Researcher: This site mixes exposed hydrophobic side chains with acidic and basic ones, so a binder has to cover greasy surface without stranding charges. The protein is a TusA family sulfurtransferase from Poseidonia, and the binder is a 94-residue minibinder.

The target sequence is: MAEKKSEVKATHRLDVLGFYCPVPVVKTRQTLHKLTNGDVLEVLADDPETLHDMPLLLNRSQHQLLGIVNENGEIRFTIEVIK

The starting design is: DVEIEDMEAKFYRQKGYIVLKVLVKLKDGKLYKFYFMGDEKRPKLEFVVIAFGEKGYISDEEAEKIIREILERLGFKFEIYFDEDDDLFYVRIQ

The two are predicted to dock like this:
């Protein structure tokens, strides 16, 4: 059993702070399409509606939502690109 | 053929974008949320369309039918296409 878990290392970052839906989720979709299998995308958002819409977006795809961290008014989505 | 029972549309702007949010209730009870998002500086160029159902899934064929019905009810002439690069629908309003 690992005593310390490594953080997932993002290969790419998308900054959508200051936008509300659908902008964050549209840009996430467009970015995911450009990425390569095995990439890890970190999306930074501050619209609380992304907590609802981002999982719905990803449920339509094979990409994996690895985690959500919601701290200090920022929401960080970590997404593994699976193609 | 899609049969829309009720449709509510809301328009808003945000930081360089214009958005038309449409809530759709079909006669079979299904509920969908459609966003039409365009660049505020290029409002006639293209709107990207993203759709959500209650469980997240809507087939591309079903989504296109609903998009066409929405735009027809709003009185628009339009072109629609599916972009295989990002798996999204795009709409040009005539």
């Amino acid at each position: 059993m690992a005593e310390k878990k490594s953080e997932v290392k993002a290969t790419h970052r998308l900054d959508v702070l200051g936008f509300y839906c659908p902008v964050p989720v549209v840009k996430t979709r467009q970015t995911l399409h450009k990425l390569t299998n095995g990439d890890v995308l970190e999306v930074l958002a501050d619209d609380p509606e992304t907590l609802h819409d981002m999982p719905l977006l990803l449920n339509r795809s094979q990409h994996q939502l690895l985690g959500i961290v919601n701290e200090n008014g920022e929401i960080r989505f970590t997404i593994e690109v699976i193609k | 053929d899609v049969e829309i029972e009720d449709m509510e549309a809301k328009f808003y702007r945000q930081k360089g974008y214009i958005v038309l949010k449409v809530l759709v209730k079909l006669k079979d009870g299904k509920l969908y949320k459609f966003y039409f998002m365009g660049d505020e500086k290029r409002p006639k160029l293209e709107f990207v369309v993203i759709a959500f159902g209650e469980k997240g899934y809507i087939s591309d064929e079903e989504a296109e039918k609903i998009i066409r019905e929405i735009l027809e009810r709003l009185g628009f002439k339009f072109e629609i296409y599916f972009d295989e690069d990002d798996d999204l629908f795009y709409v040009r309003i005539q």

Modeller: Every structure and change in binding here is a computational prediction, not a measurement. The binder lays its strands and loops against the target's helices and a loop running from Leu17 to Cys21. Substitutions always refer to the binder, and each step is compared with the incumbent, the best design so far.

Researcher: What does Gln14→Met do, in the first strand?

Modeller: It ties with the starting design in silico and is not kept. Gln14 hydrogen-bonds to the backbone of target Tyr20. Methionine gives up that bond but lies against target Phe19, Tyr20 and Val23, so added hydrophobic contact may offset the loss.

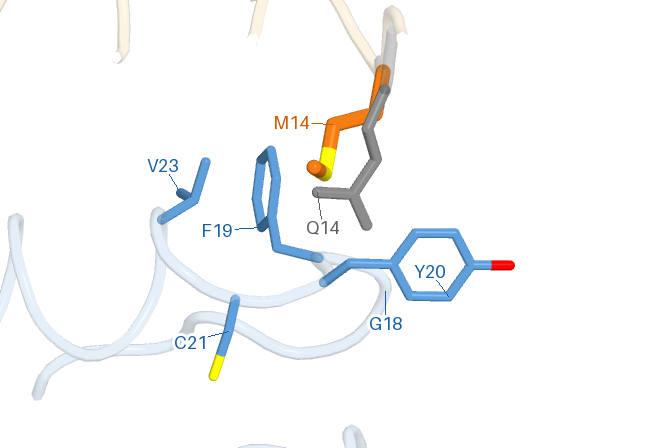
Gln14→Met near target Phe19, Tyr20 and Val23, with the old side chain gray, the new one orange and target residues blue. The close-ups each come from a single predicted structure, whose polar contacts are dashed; the discussion ignores those that don't recur across predictions.

Researcher: And Glu84→Asp, in a loop?

Modeller: The prediction is essentially unchanged, so Glu84 stays. It has no steady partner on the target, and the shorter acid only grazes target His33.

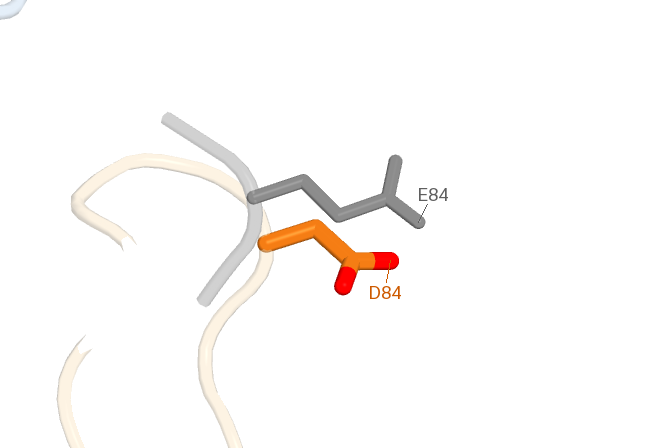
Glu84→Asp, with no target residue close enough to draw.

Researcher: What about Tyr35→Ile + Ile50→Leu, in the third and fourth strands?

Modeller: The pair underperforms badly in silico and is dropped. No reliable bound arrangement emerges. In the incumbent, Tyr35 rests on target Cys21 and Pro22 and hydrogen-bonds to target Glu49 and Asp53, while Ile50 meets target Val26. Isoleucine cannot supply tyrosine's hydrogen bonds, but either substitution could be responsible.

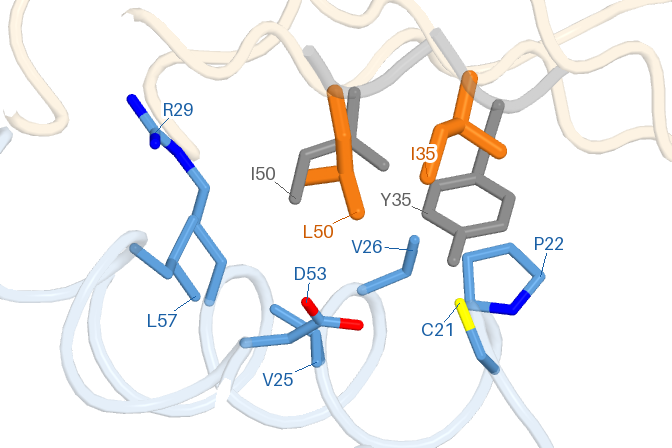
Tyr35→Ile + Ile50→Leu among target Cys21, Pro22, Val26 and Asp53.

Researcher: How does Tyr35→Arg fare alone?

Modeller: It underperforms in silico, and tyrosine remains. Arginine still lies against target Cys21 and Pro22 and forms a salt bridge with target Glu49, but the hydrogen bond to target Asp53 goes. Binder Lys33 also loses its bridge to that glutamate, suggesting that the new charge competes with an existing one.

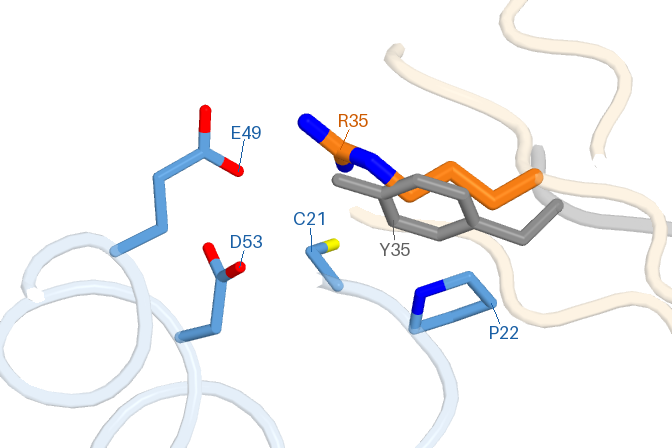
Tyr35→Arg beside target Cys21, Pro22, Glu49 and Asp53.

Researcher: Next is Lys21→Leu + Asp87→Pro, in the second and sixth strands.

Modeller: The model rates it level with the incumbent, which stands. Leu21 loses lysine's salt bridge to target Glu49, and Pro87 gives up both a salt bridge and a backbone hydrogen bond to target Arg29. Binder Asp86 takes over the pairing with that arginine, which may cushion the loss.

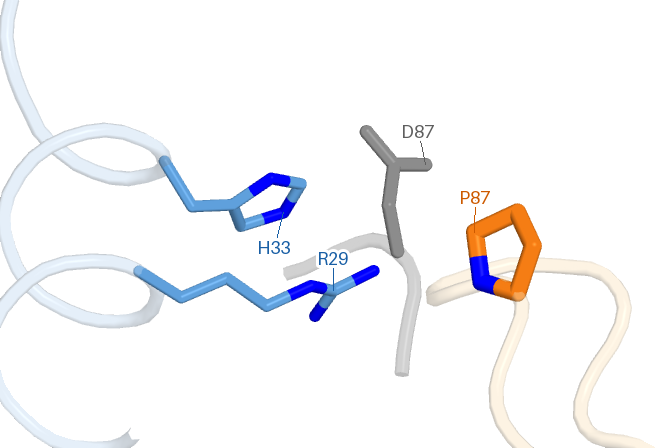
Asp87→Pro near target Arg29 and His33.

Researcher: What happens with Gly53→Ile, in the fourth strand?

Modeller: There is no real change in silico, and glycine is retained. Both residues merely brush target Leu56, so the added bulk finds little to cover.

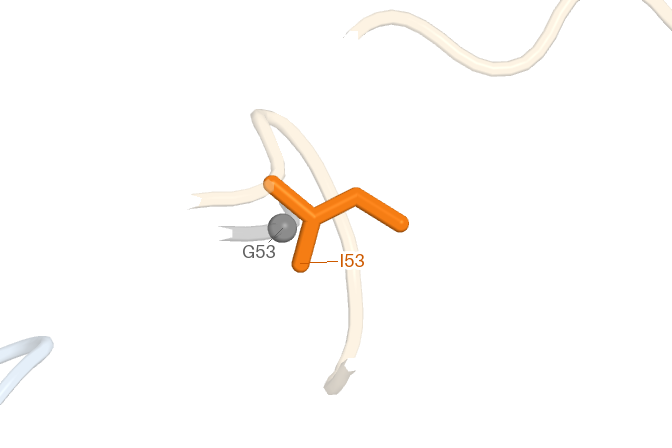
Gly53→Ile, with no target residue within drawing range.

Researcher: And Val19→Ile, in the second strand?

Modeller: Another computed tie, leaving valine in place. Either side chain sits against target Pro22. Elsewhere, binder Ile50 gains contact with target Val25, while binder Asp60 loses its salt bridge to target Arg60.

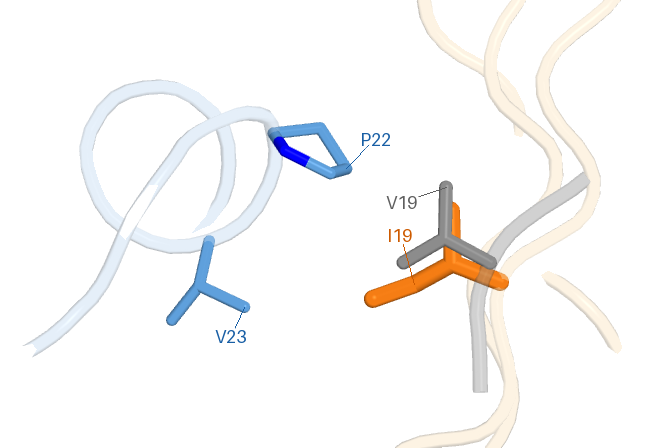
Val19→Ile beside target Pro22 and Val23.

Researcher: How about Gln14→Asn?

Modeller: This outperforms the starting design in silico and becomes the incumbent. Asparagine keeps the hydrogen bond to the backbone of target Tyr20, adds one to that of target Gly18, and nestles against target Phe19. Binder Lys15 now bonds to the backbone of target Leu17, although binder Asp87 loses its backbone bond to target Arg29. The shorter amide seems to fit this loop better than glutamine, while offering polar bonds that methionine lacks.

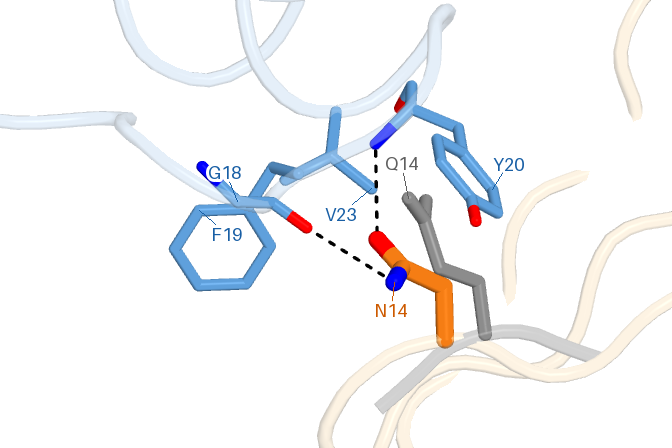
Gln14→Asn alongside target Gly18, Phe19 and Tyr20.

Researcher: What does Lys33→Met do, in the third strand?

Modeller: It underperforms by a wide margin in silico, so lysine stays. Lys33 forms salt bridges with target Glu49 and Asp53, whereas methionine, similarly long but uncharged, finds no lasting partner. Binder Lys21 also loses its bridge to target Glu49, and binder Tyr35 its hydrogen bond to target Asp53. The lysine appears to hold this polar network together.

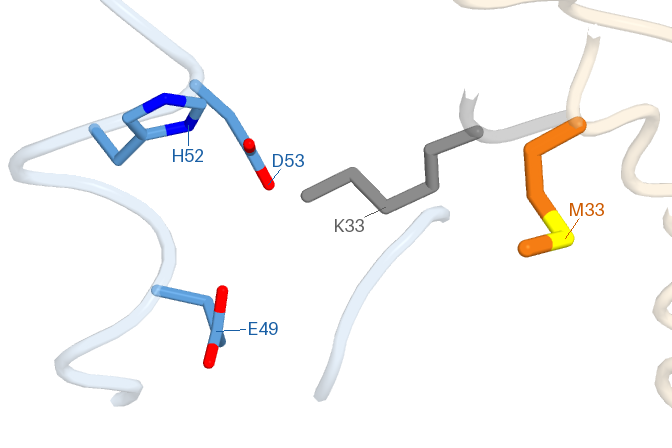
Lys33→Met near target Glu49, His52 and Asp53.

Researcher: And Val19→Glu?

Modeller: The variant heavily underperforms in silico and is discarded. The model cannot place it on the target with confidence. Valine covers target Pro22, and a carboxylate there would probably shed water without gaining a compensating partner.

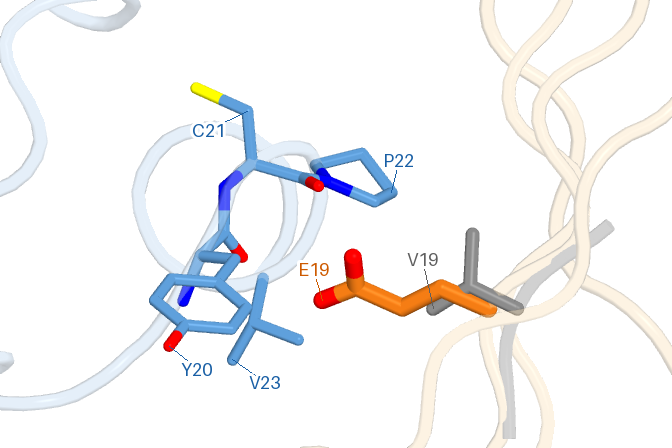
Val19→Glu laid onto the earlier design's pose, near target Tyr20, Cys21, Pro22 and Val23.

Researcher: What about Met37→Val, in the third strand?

Modeller: Valine underperforms in silico and is not adopted. Methionine spans target Pro22, Val23 and Val26, but valine reaches only the proline, presumably leaving part of this hydrophobic patch poorly covered.

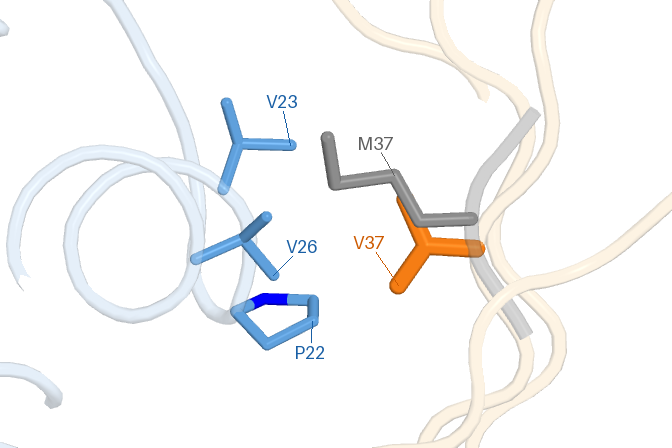
Met37→Val facing target Pro22, Val23 and Val26.

Researcher: And Met37→Phe?

Modeller: It also underperforms in silico, so Met37 remains. Phenylalanine touches the same target residues as methionine, so the contacts alone do not explain the result. Perhaps a flexible chain follows this surface better than either a rigid ring or a short branch.

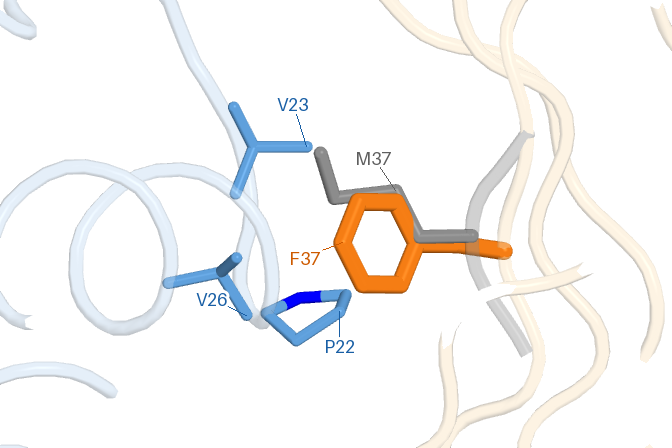
Met37→Phe facing target Pro22, Val23 and Val26.

Researcher: How does Val19→Thr fare?

Modeller: Threonine outperforms valine in silico and is carried forward. It still rests against target Pro22. Binder Tyr35 now leans on target Asp53 and binder Asp87 regains its backbone bond to target Arg29, while binder Tyr17 loses packing against target Lys27. No hydrogen bond from the new hydroxyl to the target appears, so the cause is unclear. Valine, isoleucine and threonine are all uncharged and beta-branched, which may be why each is accepted where glutamate is not.

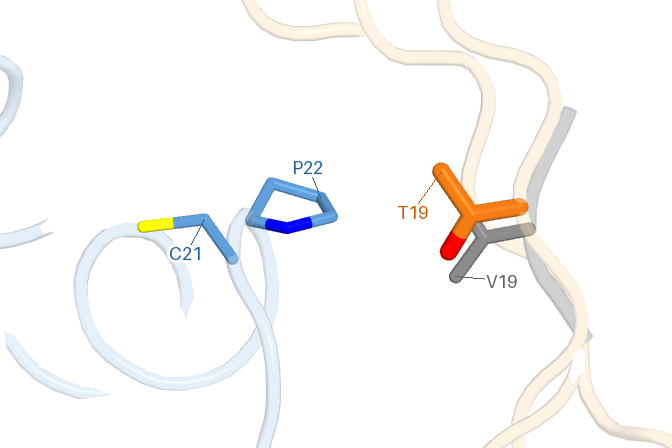
Val19→Thr beside target Cys21 and Pro22.

Researcher: Next is Ala51→Gly + Lys55→Arg, in the fourth strand and the following loop.

Modeller: The pair matches the incumbent in silico and is set aside. Position 51 only skims target Arg60 either way. Lys55 lightly touches target Leu56 and Asn59, and arginine just the leucine, so little is exchanged.

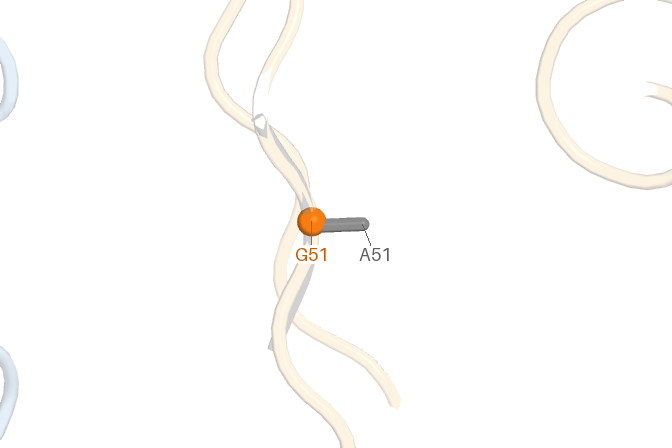
Ala51→Gly, with no target residue near enough to show.

Researcher: What about Asp87→Gly + Tyr90→Lys, both in the sixth strand?

Modeller: Together they outperform the incumbent in silico, and both are kept. Gly87 gives up the salt bridge to target Arg29 but preserves the backbone hydrogen bond. Tyr90 only grazes target Gln30, and lysine makes no steady contact. Binder Asp86 now lies against that glutamine and hydrogen-bonds to it. The neighbouring loop may settle more comfortably, though neither substitution can be credited alone.

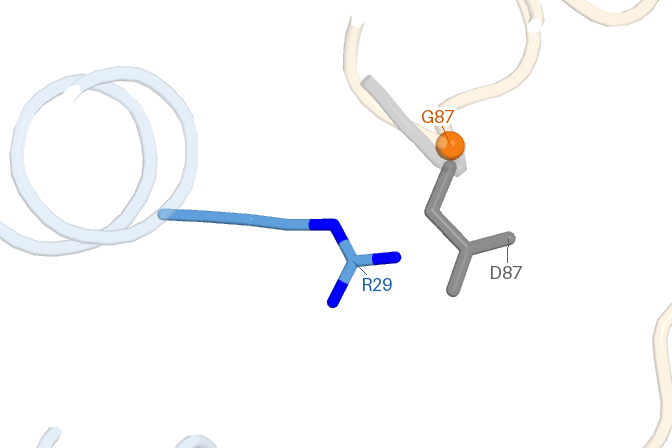
Asp87→Gly next to target Arg29.

Researcher: And Phe52→Leu, in the fourth strand?

Modeller: It underperforms sharply in silico, and phenylalanine stays. Leucine meets the same target residues, Asp53, Leu56 and Leu57, but contacts shift elsewhere. Binder Ile50 and Ala51 gain some, while binder Tyr12 loses packing against target Tyr20 and binder Asn14 loses its hold on target Gly18 and Phe19. The larger ring may be needed to seat the whole sheet.

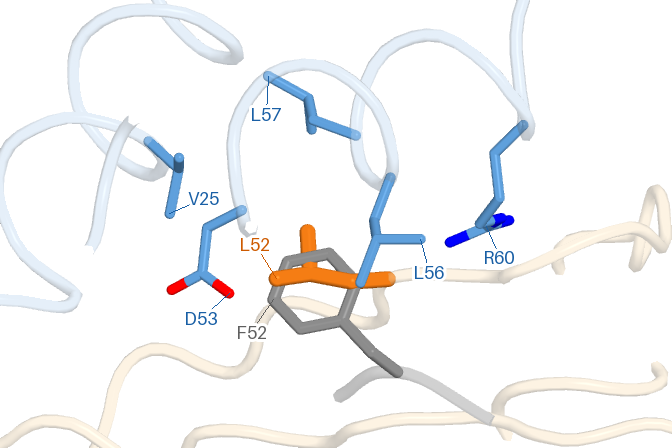
Phe52→Leu among target Val25, Asp53, Leu56, Leu57 and Arg60.

Researcher: What does Val48→Ile do, in the same strand?

Modeller: The predicted difference is negligible, so valine is retained. Both side chains contact target Val26, and the extra carbon finds no new partner.

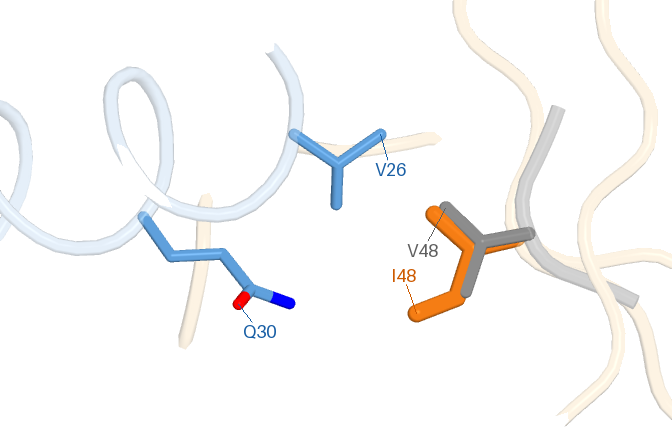
Val48→Ile near target Val26 and Gln30.

Researcher: How about Gly53→Ala + Leu88→Phe, in the fourth and sixth strands?

Modeller: In silico the combination underperforms severely, and it is rejected. Ala53 just brushes target Leu56. Leu88 lies along target Arg29, and phenylalanine extends to target Val26 and Gln30 as well. However, binder Asp86 loses its hydrogen bond to target Gln30, and binder Lys55 its backbone bond to target Asn59. Since an earlier design tolerates isoleucine at 53, crowding by the ring is the likelier cause, though it is not isolated.

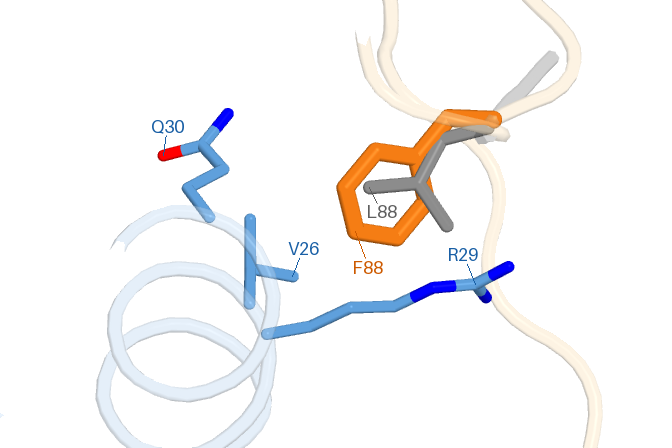
Leu88→Phe against target Val26, Arg29 and Gln30.

Researcher: And Ala63→Ile, in the binder's helix?

Modeller: It underperforms in silico, leaving the incumbent in place. Alanine has no steady target contact, and isoleucine scarcely reaches target Arg60. Binder Phe52 gains contact with target Val25, but binder Lys55 loses its backbone bond to target Asn59, and binder Tyr35 its packing against target Asp53. The bulk may disturb how the helix sits against the binder's own sheet.

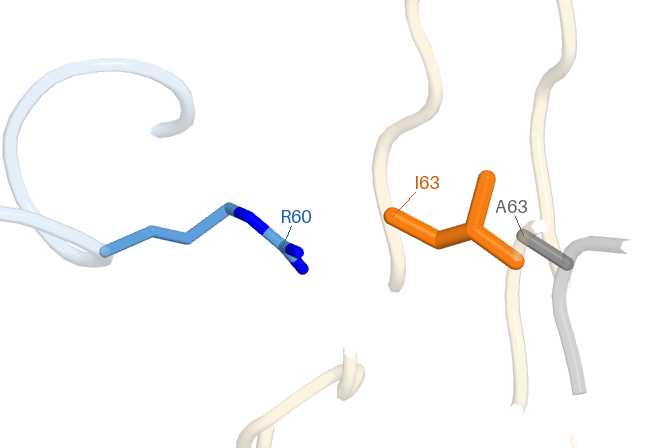
Ala63→Ile near target Arg60.

Researcher: Which design comes out best overall?

Modeller: The one carrying Gln14→Asn + Val19→Thr + Asp87→Gly + Tyr90→Lys. It far outperforms the starting design in silico, and its interface is predicted with confidence.

Its sequence is: DVEIEDMEAKFYRNKGYITLKVLVKLKDGKLYKFYFMGDEKRPKLEFVVIAFGEKGYISDEEAEKIIREILERLGFKFEIYFDEDDGLFKVRIQ

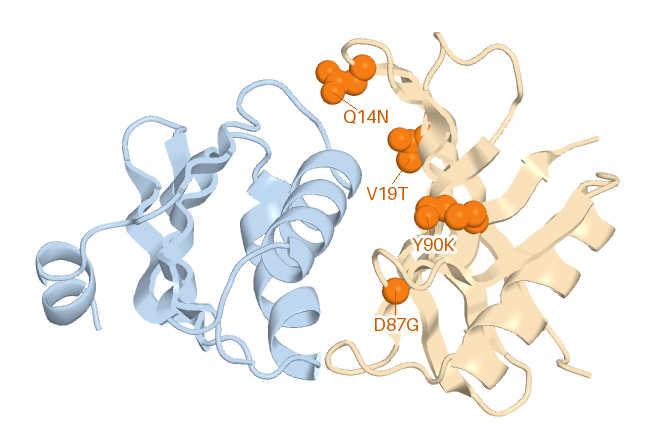
The whole final complex, with the target pale blue, the binder pale orange and side chains that differ from the start as orange spheres.

Researcher: So what does this target want from a binder?

Modeller: The predictions favor hydrogen bonds to the backbone of the target's Leu17 to Cys21 loop, supplied by binder Tyr12, Lys15 and a short amide at 14. Over target Pro22, Val23 and Val26, they favor a small, uncharged side chain at binder position 19, threonine being the best tried, and a flexible methionine at 37.

The acidic patch of target Glu49 and Asp53 is best met by binder Lys33 with Tyr35 beside it, and target Leu56 and Leu57 by the aromatic ring of binder Phe52. Around target Arg29 and Gln30, the preferred arrangement has Asp86, Gly87 and Leu88 on the binder, with Lys90 accompanying the glycine. A salt bridge from position 87 appears dispensable.

The predictions argue against an acid at binder position 19, removing the charge at 33, arginine at 35, valine or phenylalanine at 37, and shrinking 52. Added bulk is disfavored at 63 and probably at 88, and brings no computed benefit at 48 or, on its own, at 53.